Designing a minibinder for an ArsR/SmtB family transcription factor

The target is a metalloregulator ArsR/SmtB family transcription factor from Bifidobacterium mongoliense.

Target sequence: MLSAMGDPVRQRILEMLSRGRRSAGTIARTLDMKPPAVSHHLRKLREAGLIVGIRNGNEILYRLNVTVIEEVSIYLGELARSLQRTEGKRRQ

Starting binder sequence: DLEEILAEFRRQYAAFRRSIRRDRRRKKGGKKRISPKTLRQFRRLVSLFDKFQDVMRKRGERSEDSESVRIFLILFIDFARVIAEFLALAD

All structures here, and all verdicts on whether binding rises, falls or holds steady, are computed rather than measured.

1. Q: Would the binder changes Arg43Asn and Phe76Ser likely compromise the hold of the starting template on the target? A: Unlikely; the predicted hold stays about the same, and the template is kept. Asn43 hydrogen-bonds to target Gln84, whose backbone the arginine bonded to. Phe76 lies against target Met5, Ile69, Val72, Ser73 and Leu76, whereas the small serine only grazes that patch. The contacts do not explain why this costs so little.

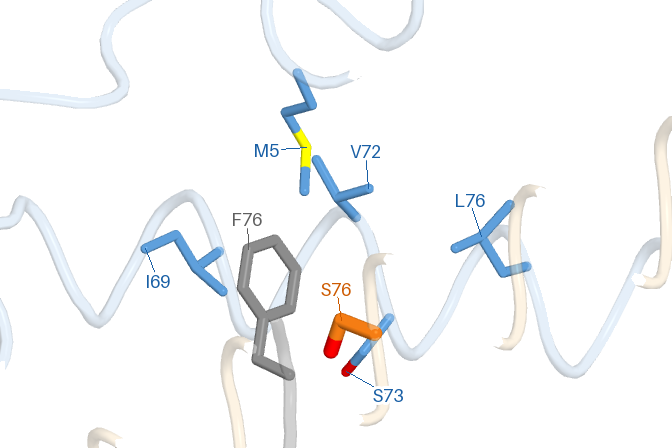
Phe76Ser near target Met5, Ile69, Val72, Ser73 and Leu76, with the old side chain gray, the new one orange and target residues blue. In every panel, a dashed line is a polar contact in that particular model; only those that persist from model to model count as bonds in the text.

2. Q: How would you characterise the effect of Arg33Gln on binding? A: Neutral: predicted binding is essentially unaltered, and the template stays. This binder loop arginine only brushes target Arg91, and glutamine makes no lasting contact, so there seems little to lose.

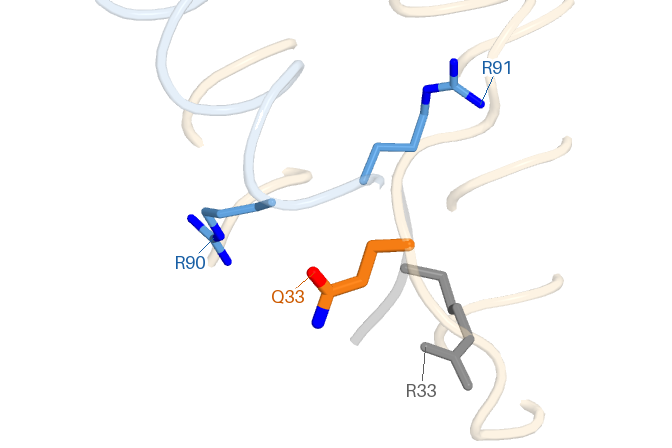
Arg33Gln with target Arg90 and Arg91.

3. Q: Where does Arg62Phe with Ala80Tyr belong: stronger binder, weaker binder or no change? A: Stronger binder, by prediction, and this design becomes the template. In a binder loop, Phe62 gives up a salt bridge to target Glu70 but rests against both that residue and Val66. On the binder's third helix, Ala80 hardly reaches the target, while Tyr80 meets Leu2, Met5, Gly6 and Leu76 and hydrogen-bonds to the Leu2 backbone. Both rings plausibly bury more nonpolar surface, though their contributions cannot be separated.

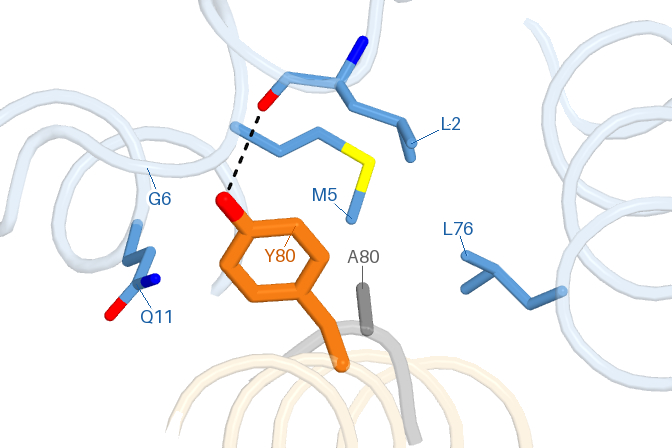
Ala80Tyr with target Leu2, Met5, Gly6, Gln11 and Leu76.

4. Q: Do Ile34Pro, Val69Leu and Phe76Thr leave binding better or worse than the template's? A: Better in the prediction, and all three are carried forward. Pro34 keeps the loop's contact with target Glu87. The longer Leu69 reaches target Leu64 as well as Val66, extending a hydrophobic contact. Thr76 retains only target Ser73 from the phenylalanine's broad patch, again suggesting that the ring is dispensable. No single change can claim the gain.

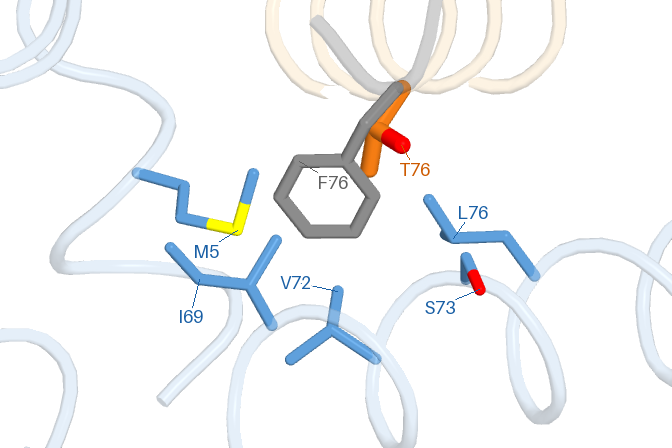
Phe76Thr with target Met5, Ile69, Val72, Ser73 and Leu76.

5. Q: Would Pro34Ala, Leu39Gln and Arg70Met likely loosen the binder's hold? A: Yes, the predicted hold weakens, and the template stays. Ala34 loses touch with target Glu87. Gln39, on the second helix, hydrogen-bonds to Glu87 but lacks the leucine's contact with target Arg91. Met70 still meets target Arg19, now without a like charge. Lost packing near the target's C-terminal end may outweigh the new bond and the charge relief.

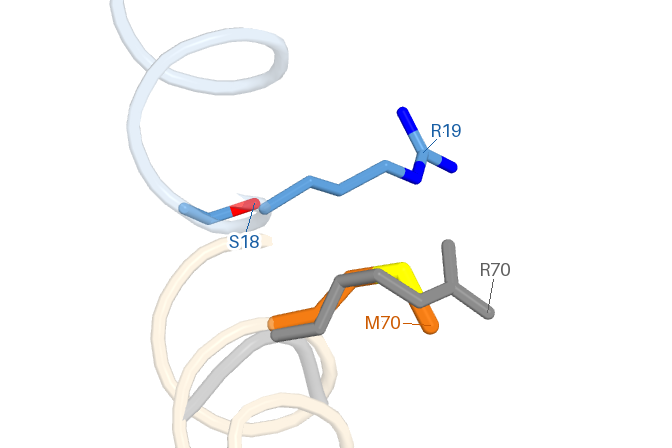
Arg70Met with target Ser18 and Arg19.

6. Q: What effect does Ile74Asn have on binding? A: Favourable: predicted binding improves, and Asn74 enters the template. The isoleucine, on the third helix, has no stable target contact, and asparagine only skims target Glu15. A polar group may suit the neighbourhood of that acid better, but the contacts do not really explain the gain, especially as binder Glu64 loses its salt bridge to target Arg21.

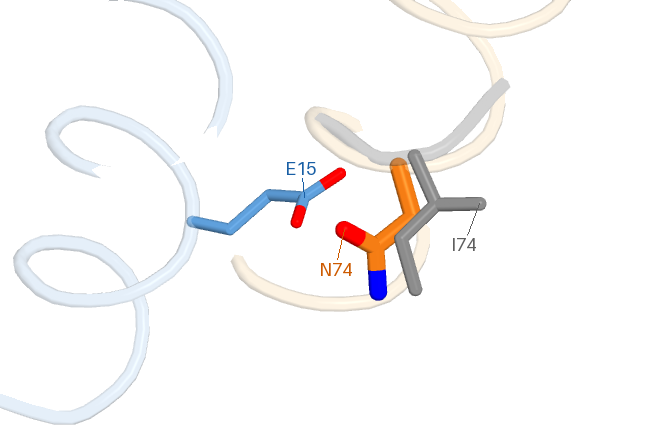
Ile74Asn with target Glu15.

7. Q: Do Glu61Met and Leu69Lys make a stronger binder, a weaker one or no difference? A: A weaker binder is predicted, so neither is kept. Binder position 61 makes no lasting target contact with either side chain. Lys69 keeps target Val66 but loses Leu64, and a charged group beside these hydrophobic residues is the likelier culprit.

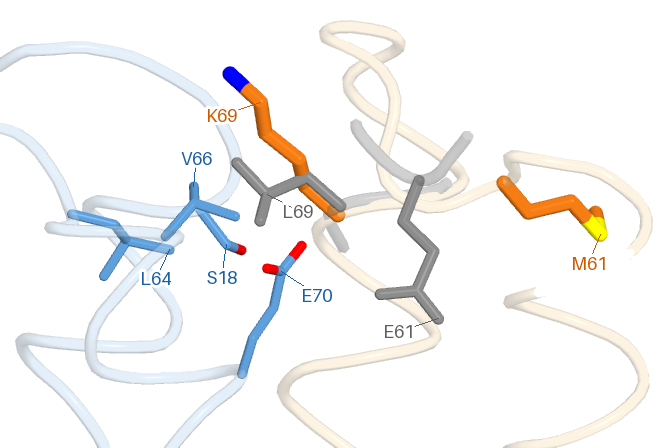
Leu69Lys and Glu61Met with target Ser18, Leu64, Val66 and Glu70.

8. Q: Is binding better or worse with Val46Met and Phe79His? A: Worse, as modelled, and the template stays. Met46 meets target Ala80 and Gln84, just as valine does. Phe79 covers target Leu76 and Ala80, but the smaller, more polar histidine keeps only Leu76. Elsewhere, binder Phe49 loses target Ser73, and binder Tyr80 loses its bond to the target's Leu2 backbone. Either change could be disturbing the fit along the target's long helix.

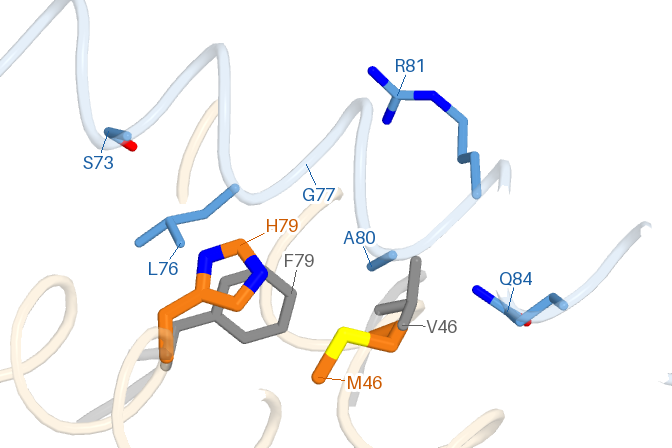
Phe79His and Val46Met with target Ser73, Leu76, Gly77, Ala80, Arg81 and Gln84.

9. Q: Would Leu39Val and Phe49Leu likely compromise the hold on the target? A: Yes, the predicted loss is large, and both are dropped. Val39 preserves the contact with target Glu87. Phe49, also on the second helix, lies against target Ser73, whereas leucine scarcely reaches Ser73 and Gly77. Tyr80 again loses its bond to the target backbone. A flat ring may fit over these small residues particularly well, although the valine could share the blame.

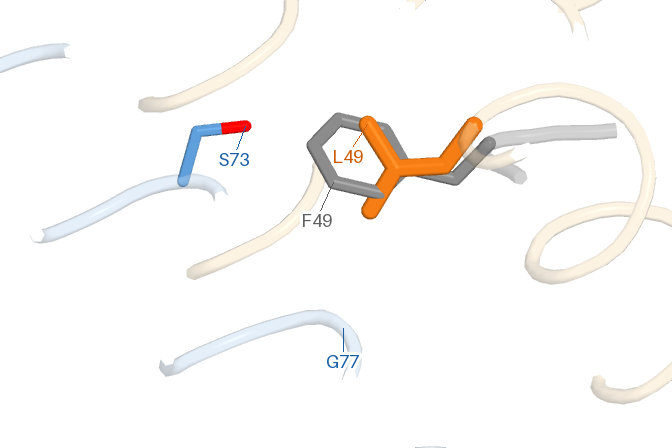
Phe49Leu with target Ser73 and Gly77.

10. Q: How would you describe the effect of Arg33Gly with Phe72Leu? A: Neutral: computed binding is about level, and the template stays. Gly33 removes a positive charge near target Arg91 and makes no lasting contact. Leu72, on the third helix, gives up target Ser73 but keeps Ile69 and Glu70. A smaller hydrophobic side chain may suffice here, unless the two changes offset each other.

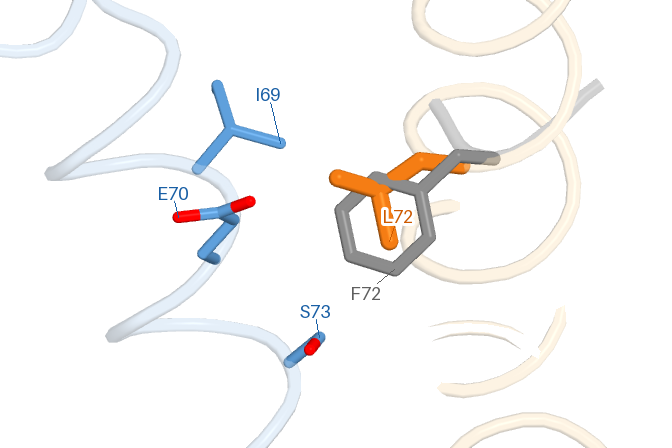
Phe72Leu with target Ile69, Glu70 and Ser73.

11. Q: Which bin takes Phe42Gln, Phe49Trp and Thr76Asn: stronger, weaker or unchanged? A: Weaker, by a wide predicted margin, so none is kept. Phe42 spans target Ala80, Leu83 and Gln84, while glutamine holds only Gln84. Trp49 and Asn76 both stay against target Ser73 and add hydrogen bonds to its backbone. However, binder Val46 loses target Ala80, binder Leu73 loses target Ile69, and Tyr80 loses its backbone bond. The new polar bonds apparently cannot make up for the lost packing.

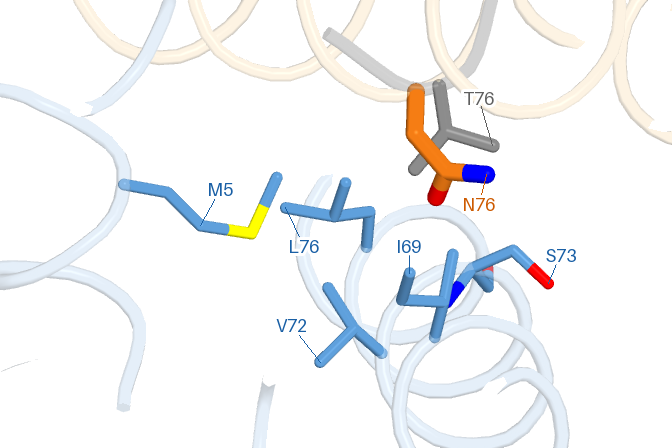
Thr76Asn with target Met5, Ile69, Val72, Ser73 and Leu76.

12. Q: Do Leu69Met, Arg70Ser and Tyr80His leave binding better or worse? A: Worse in the prediction, and the template stays. Met69 adds target Ile69 to the leucine's contacts, while Ser70 largely withdraws from target Arg19. His80 keeps the bond to the target's Leu2 backbone but no longer reaches Gly6. The tyrosine's size may therefore matter as well as its hydrogen bond, though this design does not isolate it.

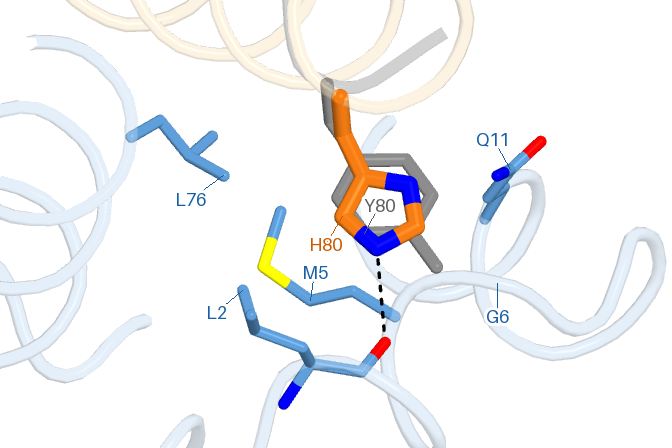
Tyr80His with target Leu2, Met5, Gly6, Gln11 and Leu76.

13. Q: Would Leu69Phe and Arg81Glu likely weaken the binder's grip? A: Yes, a weaker grip is predicted, and neither is kept. Phe69 touches target Ile69 as well as Leu64 and Val66. Binder Glu81 hydrogen-bonds to target Gln11, as arginine does, but brings a negative charge near target Glu15, the arginine's salt-bridge partner in the starting design. Repulsion or a poorly fitting ring could account for the loss.

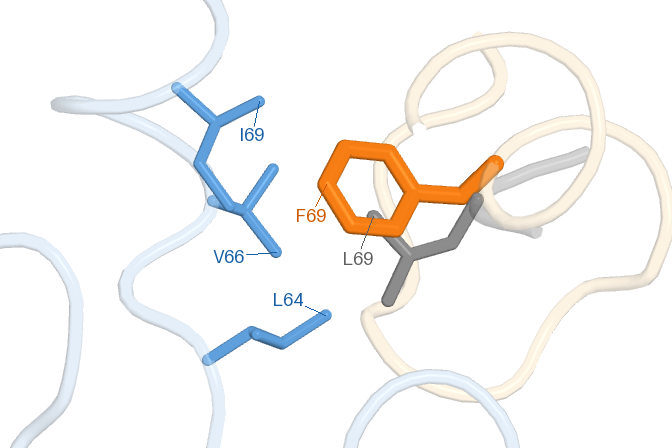
Leu69Phe with target Leu64, Val66 and Ile69.

14. Q: What is the effect of Leu39Tyr with Ile83Met? A: Unfavourable: predicted binding suffers, and the template stays. Tyr39 keeps target Glu87, reaches Arg91 and hydrogen-bonds to the backbone at Gln84 and Gly88. Met83, on the third helix, keeps target Leu79 and Ala80 but trades Leu76 for Leu83. Binder Phe86 meanwhile loses target Leu83 and Glu87, suggesting that the new side chains displace a useful neighbour.

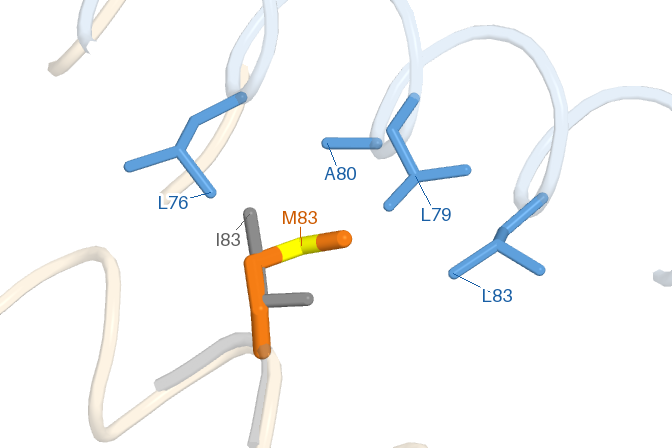
Ile83Met with target Leu76, Leu79, Ala80 and Leu83.

15. Q: Is the design with Leu39Asn and Leu69Phe stronger, weaker or unchanged? A: Weaker, as computed, so both are dropped. Asn39 still meets target Glu87, and Phe69 again adds target Ile69, so the contacts offer no clear explanation. Every replacement of the leucine at either position has appeared in a design predicted to be weaker, which hints that its shape suits both sites, though none was tested alone.

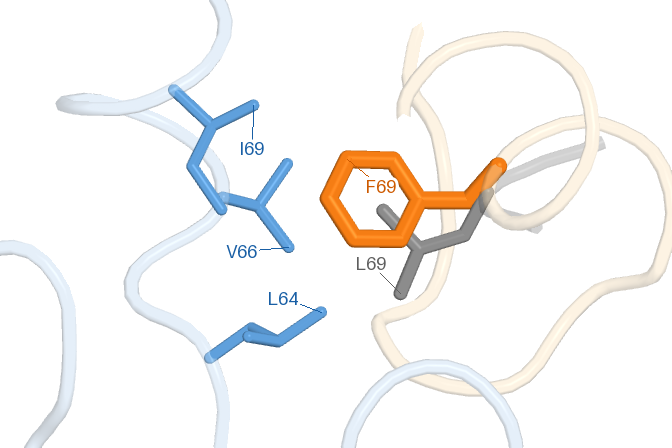
Leu69Phe with target Leu64, Val66 and Ile69.

16. Q: Is binding better or worse after Val46Thr and Ile77Leu? A: Better by prediction, and this design becomes the template. Threonine, close to valine in shape, keeps target Ala80 and Gln84 and adds a hydrogen bond to Gln84. On the third helix, Ile77 meets only target Gln11, while leucine also reaches Leu14 and Glu15. Each plausibly refines the fit without adding bulk, and either could supply the gain.

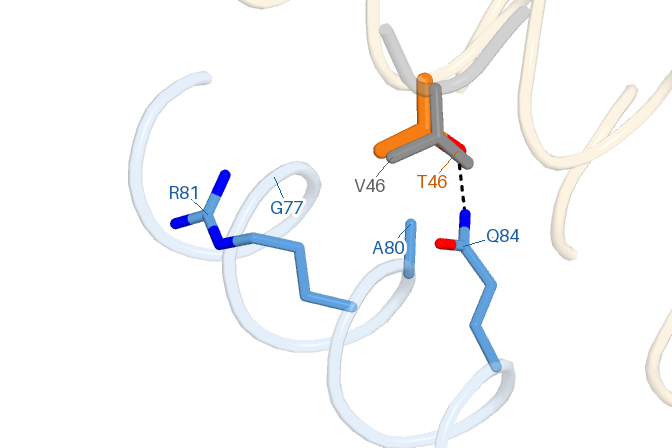
Val46Thr with target Gly77, Ala80, Arg81 and Gln84.

17. Q: Would Phe42Thr, Arg70Val and Asn74Lys likely compromise the hold? A: Yes, the modelled hold weakens, and the template stays. Thr42 loses target Ala80 and Leu83 and only grazes Gln84. Val70 rests against target Ser18 and Arg19 without the arginine's like charge, and Lys74 forms a salt bridge to target Glu15. The charges look better matched, which casts suspicion on the missing ring.

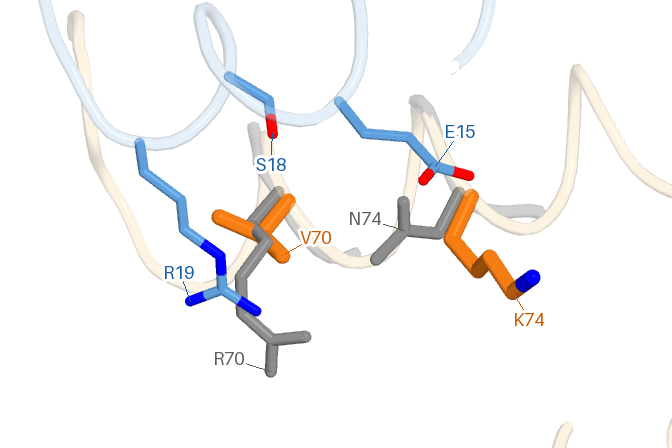
Arg70Val and Asn74Lys with target Glu15, Ser18 and Arg19.

18. Q: How would you characterise Phe42Thr on its own? A: Unfavourable: predicted binding falls, and Phe42 stays. A backbone hydrogen bond to target Gln84 replaces the ring's spread across Ala80, Leu83 and Gln84, and binder Thr46 also loses its packing against Gln84. Together with the earlier glutamine, this suggests that position 42 needs a large hydrophobic side chain.

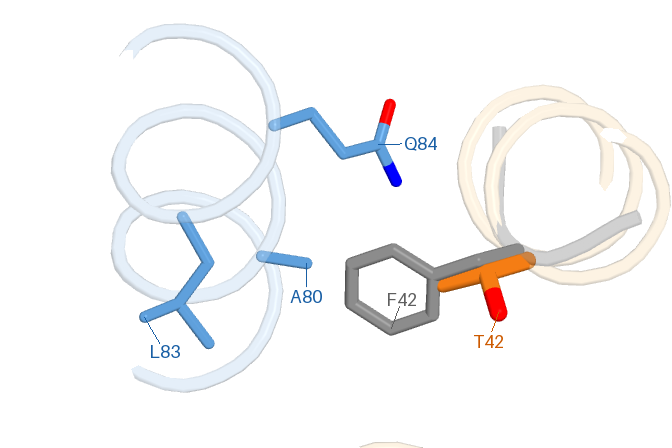
Phe42Thr with target Ala80, Leu83 and Gln84.

19. Q: Which bin takes Arg70Val alone: stronger, weaker or no change? A: No change is predicted, and the template stays. Valine removes the like charge beside target Arg19 and adds contact with Ser18, to little effect. The repulsion is probably mild, and the loss in design 17 is more readily traced to Phe42Thr, with the effect of Asn74Lys unresolved.

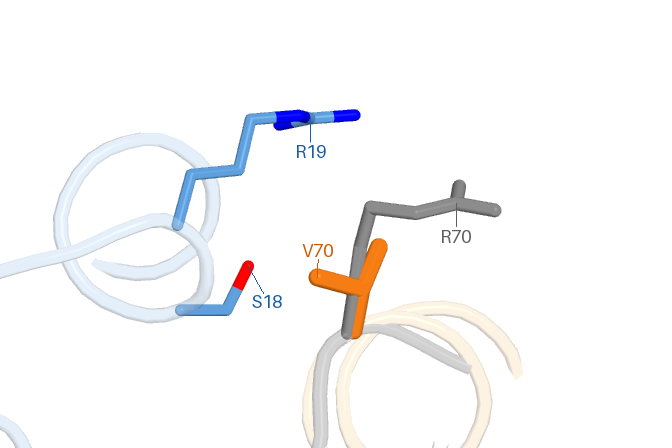
Arg70Val with target Ser18 and Arg19.

The best overall is design 16, predicted to bind far better than the start, with a confidently modelled interface. It carries Ile34Pro, Val46Thr, Arg62Phe, Val69Leu, Ile74Asn, Phe76Thr, Ile77Leu and Ala80Tyr.

Final binder sequence: DLEEILAEFRRQYAAFRRSIRRDRRRKKGGKKRPSPKTLRQFRRLTSLFDKFQDVMRKRGEFSEDSESLRIFLNLTLDFYRVIAEFLALAD

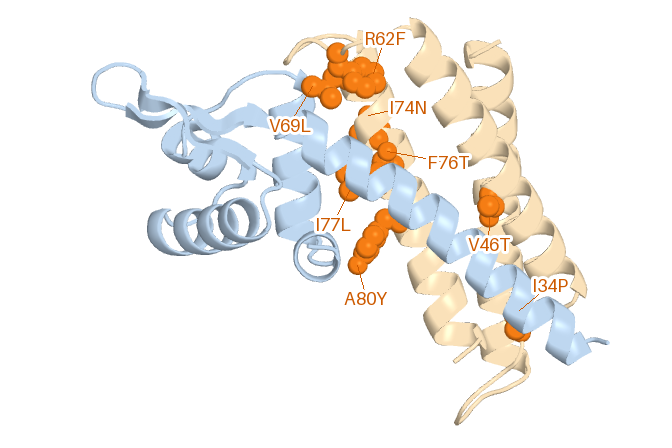
The final complex, with the target pale blue, the binder pale orange and side chains that differ from the start shown as orange spheres.

What does this target want from a binder? The predictions favour close, mostly hydrophobic packing along its long C-terminal helix. Binder Phe42, over target Ala80, Leu83 and Gln84, has the clearest support. Designs that keep binder Leu39, Phe49, Phe79 and Ile83 also fare better, although those positions were only changed alongside others. With the same caution, the predictions favour binder Phe62 and Leu69 around target Val66, Leu77 against target Leu14, and Tyr80 reaching the target's N-terminal helix.

The favoured polar residues are binder Asn74 and Arg81 near target Glu15, and Thr46 bonded to target Gln84. Binder Asp50 pairs with target Arg81 and binder Gln53 with target Ser73, but neither was tested. Binder positions 33 and 70 look tolerant, and position 76 does not appear to need a ring.

The predictions argue against a small or polar residue at binder position 42 and, less directly, against replacing Phe49, putting a charge at 69, reversing the charge at 81 or disturbing Phe86. Extra hydrogen bonds and salt bridges do not rescue predicted binding in the designs that give up key hydrophobic packing.